# Shaping an antibody against an HMA domain

An isoleucine on a beta strand sat at the center of this site, with both antibody chains packed against it. It belongs to an HMA domain-containing protein from Actinomycetes. All structures here were computed, and every binding outcome is a prediction drawn from them, not a measurement.

Target sequence: MAENIDRTTVLKVSGLTCSNCVRHVSEELEEVEGVKNVSVILNKGGVSDVMVVSDVHLDDQALADAVDEAGNYTLEAIERDE

Starting antibody Fv: VH: QVQLQESGPGLVKPSETLSLTCTVSGGSFSISVYPWGWIRQPPGKGLEWIGSIDDDGTTYYNPSLKSRVTISVDTSKNQFSLKMNSMTAADTAVYYCARGLELIIFSPPKYYSVIFIYWGQGTLVTVSS VL: QSALTQPPSVSGAPGQRVAISCTGSSAINIDYSAIHWYQQLPRTAPKLLIYGYIIRHSGVPDRFSGSQSGTSASLVITGLQPEDEADYFCQSYDHDAKATVFGTGTKVTVL

Predicted structure:
Amino acid sequence: MAENIDRTTVLKVSGLTCSNCVRHVSEELEEVEGVKNVSVILNKGGVSDVMVVSDVHLDDQALADAVDEAGNYTLEAIERDE
Amino acid sequence: QVQLQESGPGLVKPSETLSLTCTVSGGSFSISVYPWGWIRQPPGKGLEWIGSIDDDGTTYYNPSLKSRVTISVDTSKNQFSLKMNSMTAADTAVYYCARGLELIIFSPPKYYSVIFIYWGQGTLVTVSS
Amino acid sequence: QSALTQPPSVSGAPGQRVAISCTGSSAINIDYSAIHWYQQLPRTAPKLLIYGYIIRHSGVPDRFSGSQSGTSASLVITGLQPEDEADYFCQSYDHDAKATVFGTGTKVTVL
């Protein structure tokens, strides 16, 4: 059941090395149902923070699938404010 | 541990040019890795972003200051600098340099900004005759 | 004028909960997923506290947390301590001005 309360899910993603990597990940995540906004704090060569804003709970597998579709990146963790 | 230190004159006369330098030590200084910025704070007031230089050398300036501000880099000296022309009493403030990380948003509208992680101790610049 | 408005001050006794709001002005649309928070202890430089609205910077106690709703964000301090007495600033990006913007600042007083 969809809820009208904004929440942020933070994906810890390794393998992001440039602005094209950021674009690919952002585009795939924006296609996940319920996603309003995607922001990235890029840490080249390490673990970057990918912040996903939604008004519904985002399924772990849907997030993992989106990261996989974006490229050869690793989803290290999902952190939630829920 | 990276350390930043501002240096420059503490007193500037009205209409003159402020020139400040931020010297970076104790860590990686490559401009091609990290964004850098200048922020100021008038005594007893809030923070005002002056400008930033990102890891590809592109500069970004506060629109209200852009006409009189220049940020530049000297990688051979591990320094980056601020020049601000036409100083007035309203420019009296503590000036900070800082190192950050880029925040990138590709959703429309696209934008990015800098999150400032390491700050210098700040240097007071007074504009007075 | 700042595009991000904060209450000028909040106060609480040790152990209490305080919250600081950060609200974008109606004249400027601001992406709230980019809200960041800085703590400035007296006579010191600001320190990054929370970024990406909920991510605590290294070494920040878990009694500090961030939240976001619509055009507003909040910094929450639970278990308020005397050392939390400081100024707190939010930061975001003003897309129309293409500029980094800091909030007006909030002084937290511990009673």
């Amino acid at each position: 059941m969809a809820e009208n309360i904004d929440r942020t899910t933070v994906l810890k993603v390794s393998g992001l090395t440039c602005s094209n990597c950021v674009r690919h990940v952002s585009e795939e995540l924006e296609e996940v149902e319920g996603v309003k906004n995607v922001s990235v704090i890029l840490n080249k060569g390490g673990v970057s923070d990918v912040m996903v804003v939604s008004d519904v709970h985002l399924d772990d597998q849907a997030l993992a699938d989106a990261v996989d579709e974006a490229g050869n990146y690793t989803l290290e963790a999902i952190e939630r404010d829920e | 541990q990276v350390q930043l230190q501002e240096s420059g004159p503490g007193l500037v006369k009205p209409s003159e040019t402020l020139s400040l330098t931020c010297t970076v030590s104790g860590g990686s200084f490559s401009i091609s890795v990290y964004p850098w910025g200048w922020i100021r704070q008038p005594p007893g007031k809030g923070l005002e972003w002056i400008g930033s230089i990102d890891d590809d050398g592109t500069t970004y300036y506060n629109p209200s200051l852009k006409s009189r501000v220049t940020i530049s880099v000297d990688t051979s000296k591990n320094q980056f600098s601020l020049k601000m022309n036409s100083m007035t009493a309203a420019d009296t403030a503590v000036y900070y340099c800082a190192r950050g990380l880029e925040l990138i948003i590709f959703s429309p509208p696209k934008y990015y900004s800098v999150i400032f992680i390491y700050w210098g101790q700040g240097t007071l610049v007074t504009v007075s005759s | 004028q700042s595009a991000l408005t904060q209450p000028p001050s909040v106060s609480g006794a040790p152990g209490q909960r305080v919250a600081i709001s950060c609200t974008g002005s109606s004249a400027i649309n601001i992406d709230y997923s980019a809200i960041h928070w800085y703590q400035q202890l007296p006579r010191t430089a600001p320190k990054l506290l929370i970024y990406g609205y909920i991510i605590r910077h290294s070494g920040v106690p878990d009694r500090f947390s961030g939240s976001q709703s619509g055009t507003s964000a909040s910094l929450v301090i639970t278990g308020l301590q005397p050392e939390d007495e400081a100024d707190y600033f939010c930061q975001s990006y003003d897309h129309d001005a293409k500029a980094t913007v800091f909030g007006t600042g909030t002084k937290v007083t511990v009673l």

Binder residues are marked HC (heavy chain) or LC (light chain) and numbered sequentially along each chain; unmarked residues are the target's. That isoleucine, I41, touched HC L101, HC L103, HC I115 and LC Y51. CDR-H3 made backbone hydrogen bonds to V40 and L42, while CDR-L2 covered T8, V10 and M51.

Each design was built from and compared with the best so far, called the reference.

## LC D31E

LC D31E left predicted binding about level, and the reference stayed. The longer CDR-L1 side chain formed a salt bridge with K36, and its backbone hydrogen-bonded to N37. It also approached negatively charged D6, which may have canceled the benefit.

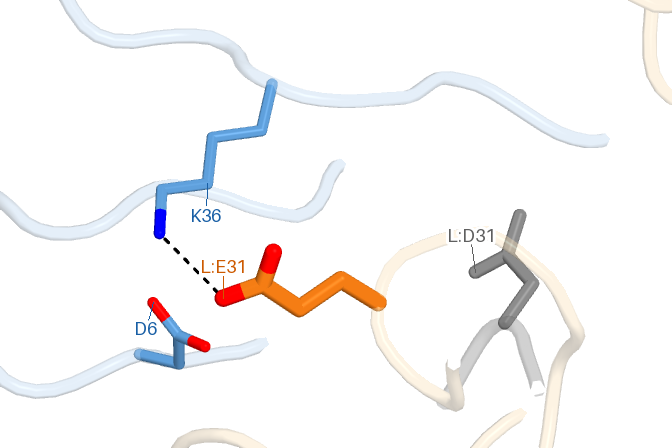
LC D31E near D6 and K36, with the old side chain gray, the new one orange and target residues blue. Each close-up shows one of several predicted models, with close polar atoms joined by dashes; the text goes by what most predictions agree on, which may be fewer bonds.

## LC Y32L

With LC Y32L, computed binding went up, giving a new reference. Neither side chain touched the target consistently, so the contacts left this gain unexplained.

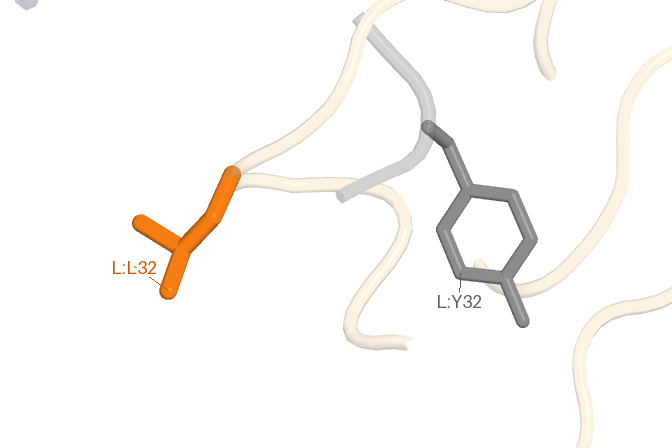
LC Y32L, with no target residue close enough to draw.

## HC I104Y and HC I115Y

HC I104Y with HC I115Y was expected to hurt and was dropped. HC I104 had packed against V22 and L42, and HC I115 against I41. The variant could not be placed reliably, so crowding by the larger rings is only a guess.

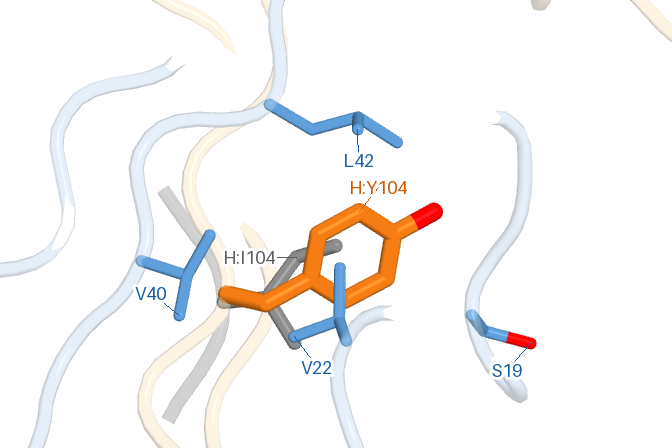
HC I104Y with S19, V22, V40 and L42.

## HC D55E

HC D55E made no real difference to the prediction and was not kept. Both acids formed a salt bridge from CDR-H2 to K44, suggesting that the flexible lysine accommodated either length.

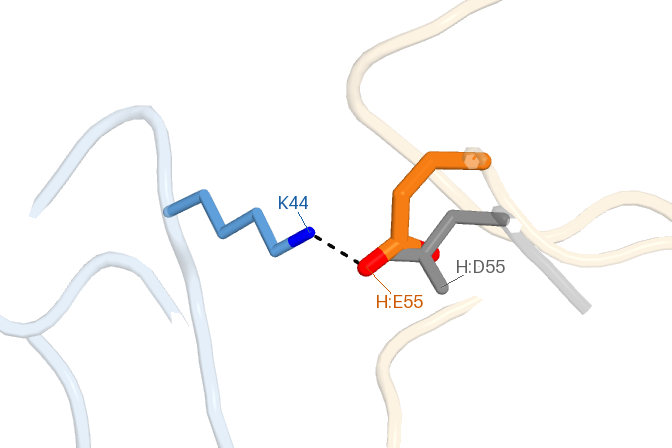
HC D55E beside K44.

## HC V33D and LC Y53N

The calculation favored HC V33D plus LC Y53N, which became the reference. The CDR-H1 aspartate only grazed K44, where valine had packed, though its charge might suit that lysine. LC position 53 had no lasting contact before or after, leaving the cause uncertain.

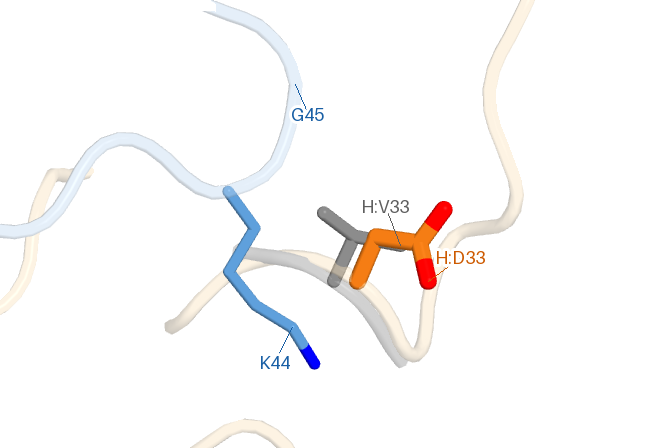
HC V33D near K44 and G45.

## HC L101M and HC L103A

Predicted binding was weaker with HC L101M and HC L103A, and both were discarded. Methionine kept I41 but lost N43, while alanine gave up light contacts with S39 and M51. Thinner coverage of the strand may have been the cost.

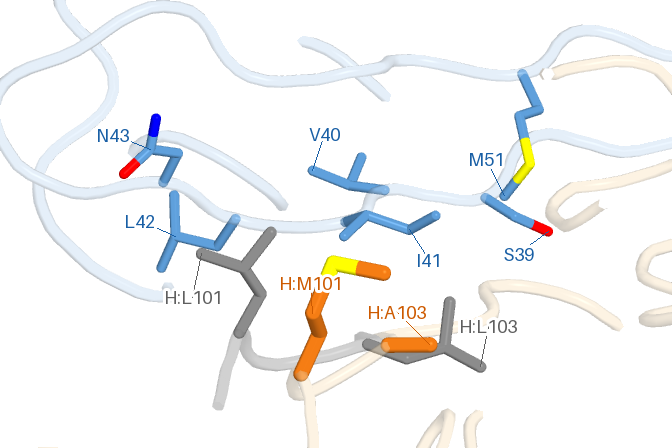
HC L101M and HC L103A along S39, I41, N43 and M51.

## HC Y34F, HC E102D, HC F106L and LC G52T

Combining HC Y34F, HC E102D, HC F106L and LC G52T sent computed binding sharply down, so the reference held. HC D102 kept the backbone bond to L42, but HC L106 lost S19 and HC F34 no longer brushed G45. Threonine added bulk near M51, the pose shifted, and LC I55 left D49. No single substitution could be blamed.

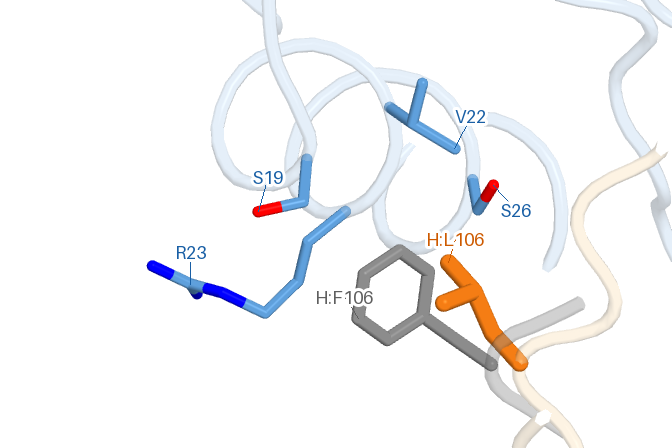
HC F106L against S19, V22, R23 and S26.

## HC E102A and HC S113H

HC E102A with HC S113H was expected to be a stronger binder and took over as reference. The backbone bond to L42 faded and HC L101 loosened from I41, but HC L103 settled onto S39, I41 and M51. HC position 113 made no stable contact, so the benefit may have come indirectly, through loop repacking.

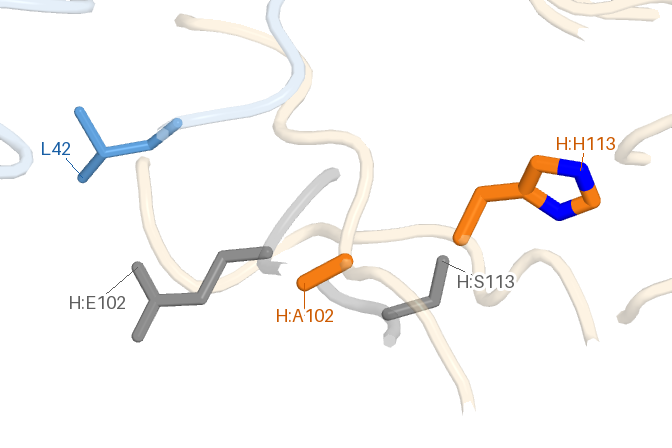
HC E102A and HC S113H, with L42.

## LC S33H and LC I54N

LC S33H and LC I54N were disfavored by the calculation and set aside. Serine had hydrogen-bonded to S39, and isoleucine had packed against T8, V10, R80 and D81. Neither replacement held on as the pose moved, and new CDR-H1 contacts apparently did not compensate.

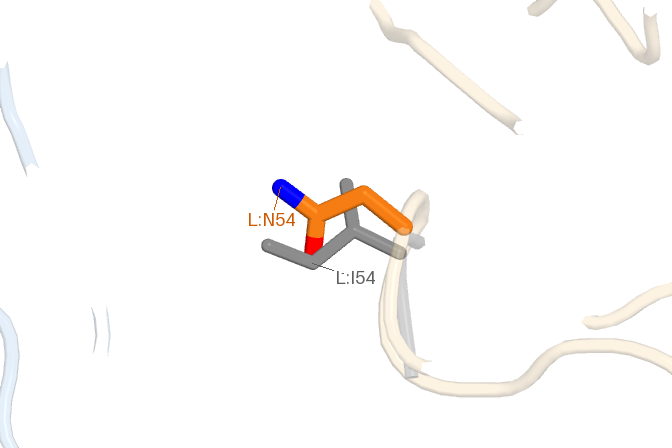
LC I54N, with no target residue within drawing range.

## HC L101Y, HC P109L and LC L32T

Computed binding went down with HC L101Y, HC P109L and LC L32T, and none was kept. Tyrosine packed more firmly against I41, threonine lost a faint touch on V53, and HC position 109 stayed off the target. These contacts did not explain the decline, though removing proline could have loosened CDR-H3.

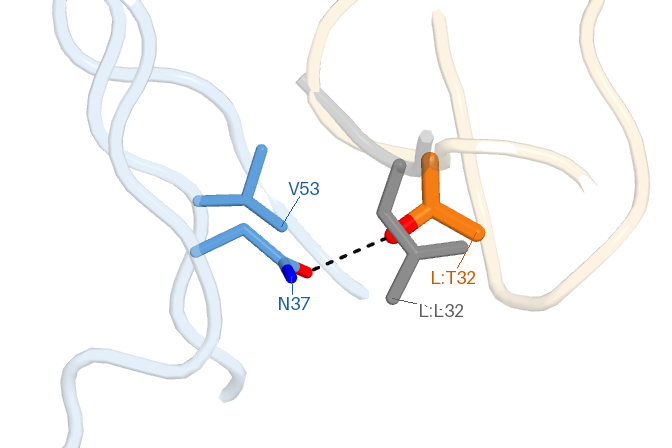
LC L32T near N37 and V53.

## LC L32M and LC G52P

LC L32M with LC G52P was predicted to bind far more weakly and was abandoned. Methionine lost its predecessor's light contacts, while proline pressed against M51. The pose shifted and HC L103 left S39 and M51, suggesting little room for a ring in glycine's place.

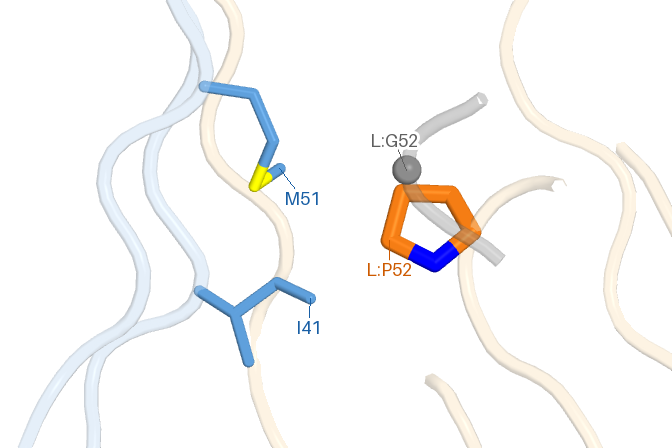
LC G52P beside I41 and M51.

## HC Y34Q and HC I105T

HC Y34Q and HC I105T were expected to help, and the reference advanced. Threonine hydrogen-bonded to S39, a polar partner that isoleucine had only skimmed, while glutamine stayed off the target. The K44 salt bridge and L42 backbone bond also returned, so the gain may have had several sources.

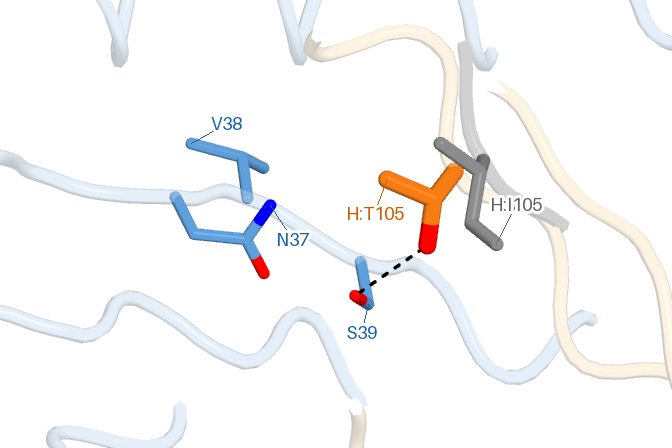
HC I105T beside N37, V38 and S39.

## HC I115V and LC G52S

HC I115V plus LC G52S was strongly disfavored by the calculation and went no further. The shorter valine lost I41, serine packed against M51, and HC T105 lost its hydrogen bond. Every design replacing LC G52 had now fallen steeply, hinting that glycine's small size or backbone freedom mattered, although it was never changed alone.

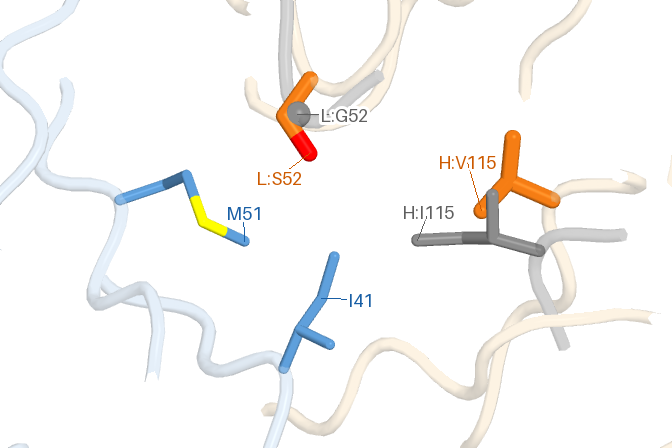
LC G52S and HC I115V with I41 and M51.

## HC I104L, LC D31E and LC L32K

With HC I104L, LC D31E and LC L32K, predicted binding weakened, leaving the reference in place. Leucine kept the backbone bond to V40 but lost V22 and L42, so side-chain shape seemed to matter. Glutamate again sat between K36 and D6, and lysine loosened the packing on N37.

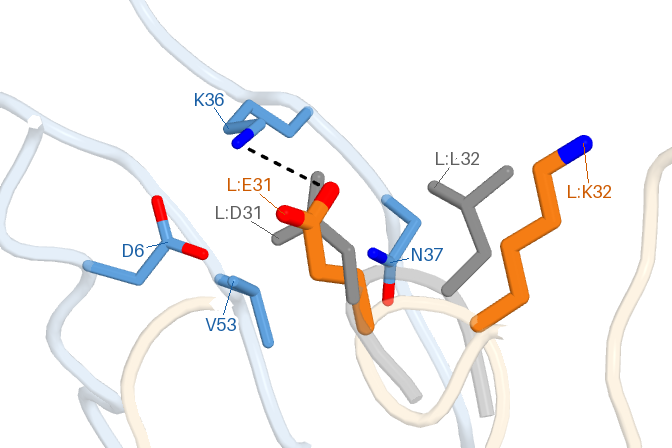
LC D31E and LC L32K near D6, K36, N37 and V53.

## HC W36L, HC F106E and HC S107R

Predicted binding was stronger with HC W36L, HC F106E and HC S107R, and all were adopted. Glutamate packed along V22, R23 and S26, while arginine lay against E30, giving up serine's hydrogen bonds there but reaching the K36 backbone. Each new charge faced an opposite one on the helix, a plausible advantage. HC position 36 stayed out of contact.

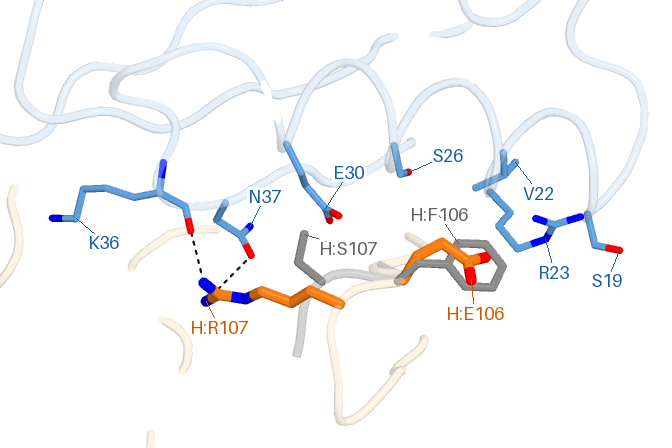
HC F106E and HC S107R with V22, R23, S26, E30 and K36.

## HC I115V and LC S33V

HC I115V with LC S33V was expected to be a weaker binder and was not retained. HC V115 still reached I41 this time, but LC V33 lost serine's hydrogen bond to N37 and its packing on V53. As with histidine earlier, losing the small hydroxyl side chain may have contributed.

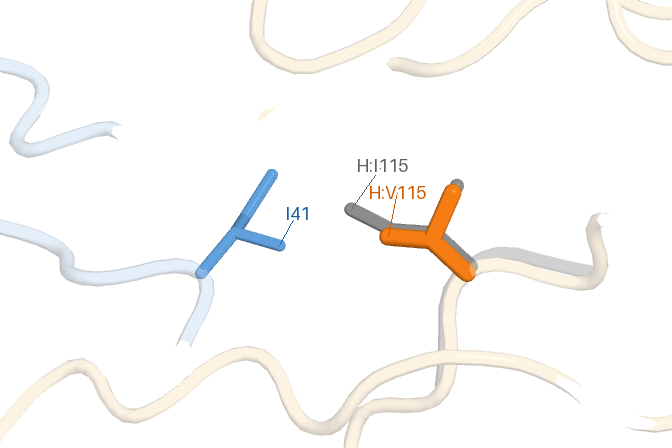
HC I115V beside I41.

## HC D56S, HC Y111V, LC D31P and LC A34G

The calculation favored HC D56S, HC Y111V, LC D31P and LC A34G, making this design the reference. Proline packed against D6 and V53 and made a backbone bond to T8, while neighboring LC L32 gained one to S39. Removing an acid near D6 may have let CDR-L1 settle closer. The other substitutions touched the target faintly or not at all, but none was tested separately.

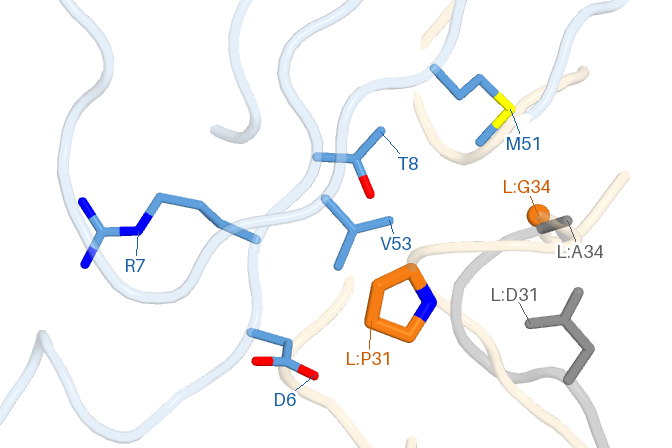
LC D31P and LC A34G with D6, T8, M51 and V53.

## LC Y51V, LC I54K and LC I55A

LC Y51V, LC I54K and LC I55A lowered computed binding and were dropped. Valine lost tyrosine's hydrogen bond to D49 and most of its hold on I41. Lysine formed a salt bridge with D81, but both it and alanine left V10. One charge pair apparently could not replace that packing.

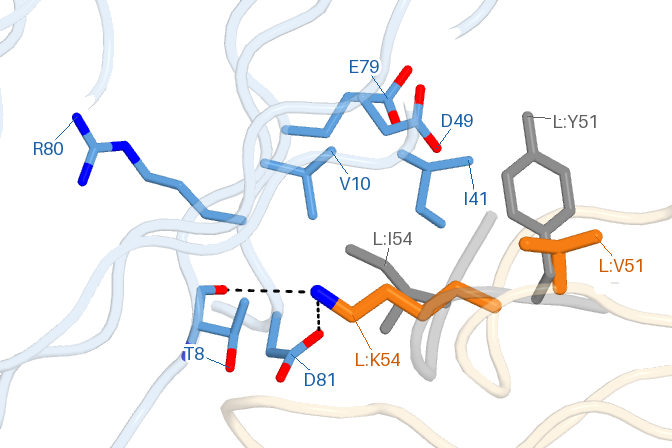
LC Y51V and LC I54K with V10, I41, D49 and D81.

## The resulting antibody

The best design was the reference completed by HC D56S, HC Y111V, LC D31P and LC A34G. Its predicted binding was far stronger than the start's, with a confidently modeled interface.

Final sequence: VH: QVQLQESGPGLVKPSETLSLTCTVSGGSFSISDQPLGWIRQPPGKGLEWIGSIDDSGTTYYNPSLKSRVTISVDTSKNQFSLKMNSMTAADTAVYYCARGLALITERPPKVYHVIFIYWGQGTLVTVSS VL: QSALTQPPSVSGAPGQRVAISCTGSSAINIPLSGIHWYQQLPRTAPKLLIYGNIIRHSGVPDRFSGSQSGTSASLVITGLQPEDEADYFCQSYDHDAKATVFGTGTKVTVL

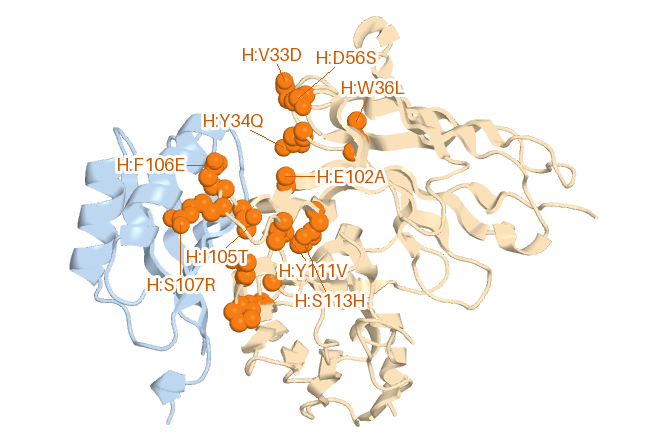
The final complex, with the target pale blue, the binder pale orange and substituted side chains as orange spheres.

## What this target wants

The predictions favored nonpolar cover for I41 from HC L101, HC L103 and HC I115, with LC Y51 also hydrogen-bonding to D49. HC A102 and HC I104 paired their backbones with L42 and V40, and LC I54 and LC I55 covered V10. LC P31 and LC L32 added packing and backbone bonds at T8 and S39.

Around this core, the favored designs matched charges: an acid at HC 55 for K44, HC E106 against R23 and HC R107 against E30. Small polar side chains suited HC 105 and LC 33.

The calculations argued against replacing LC G52, reshaping HC I104, trimming the side chains around I41 or trading the V10 packing for polar groups. Most of these lessons came from combined substitutions, so they are firmer for patches than for single positions.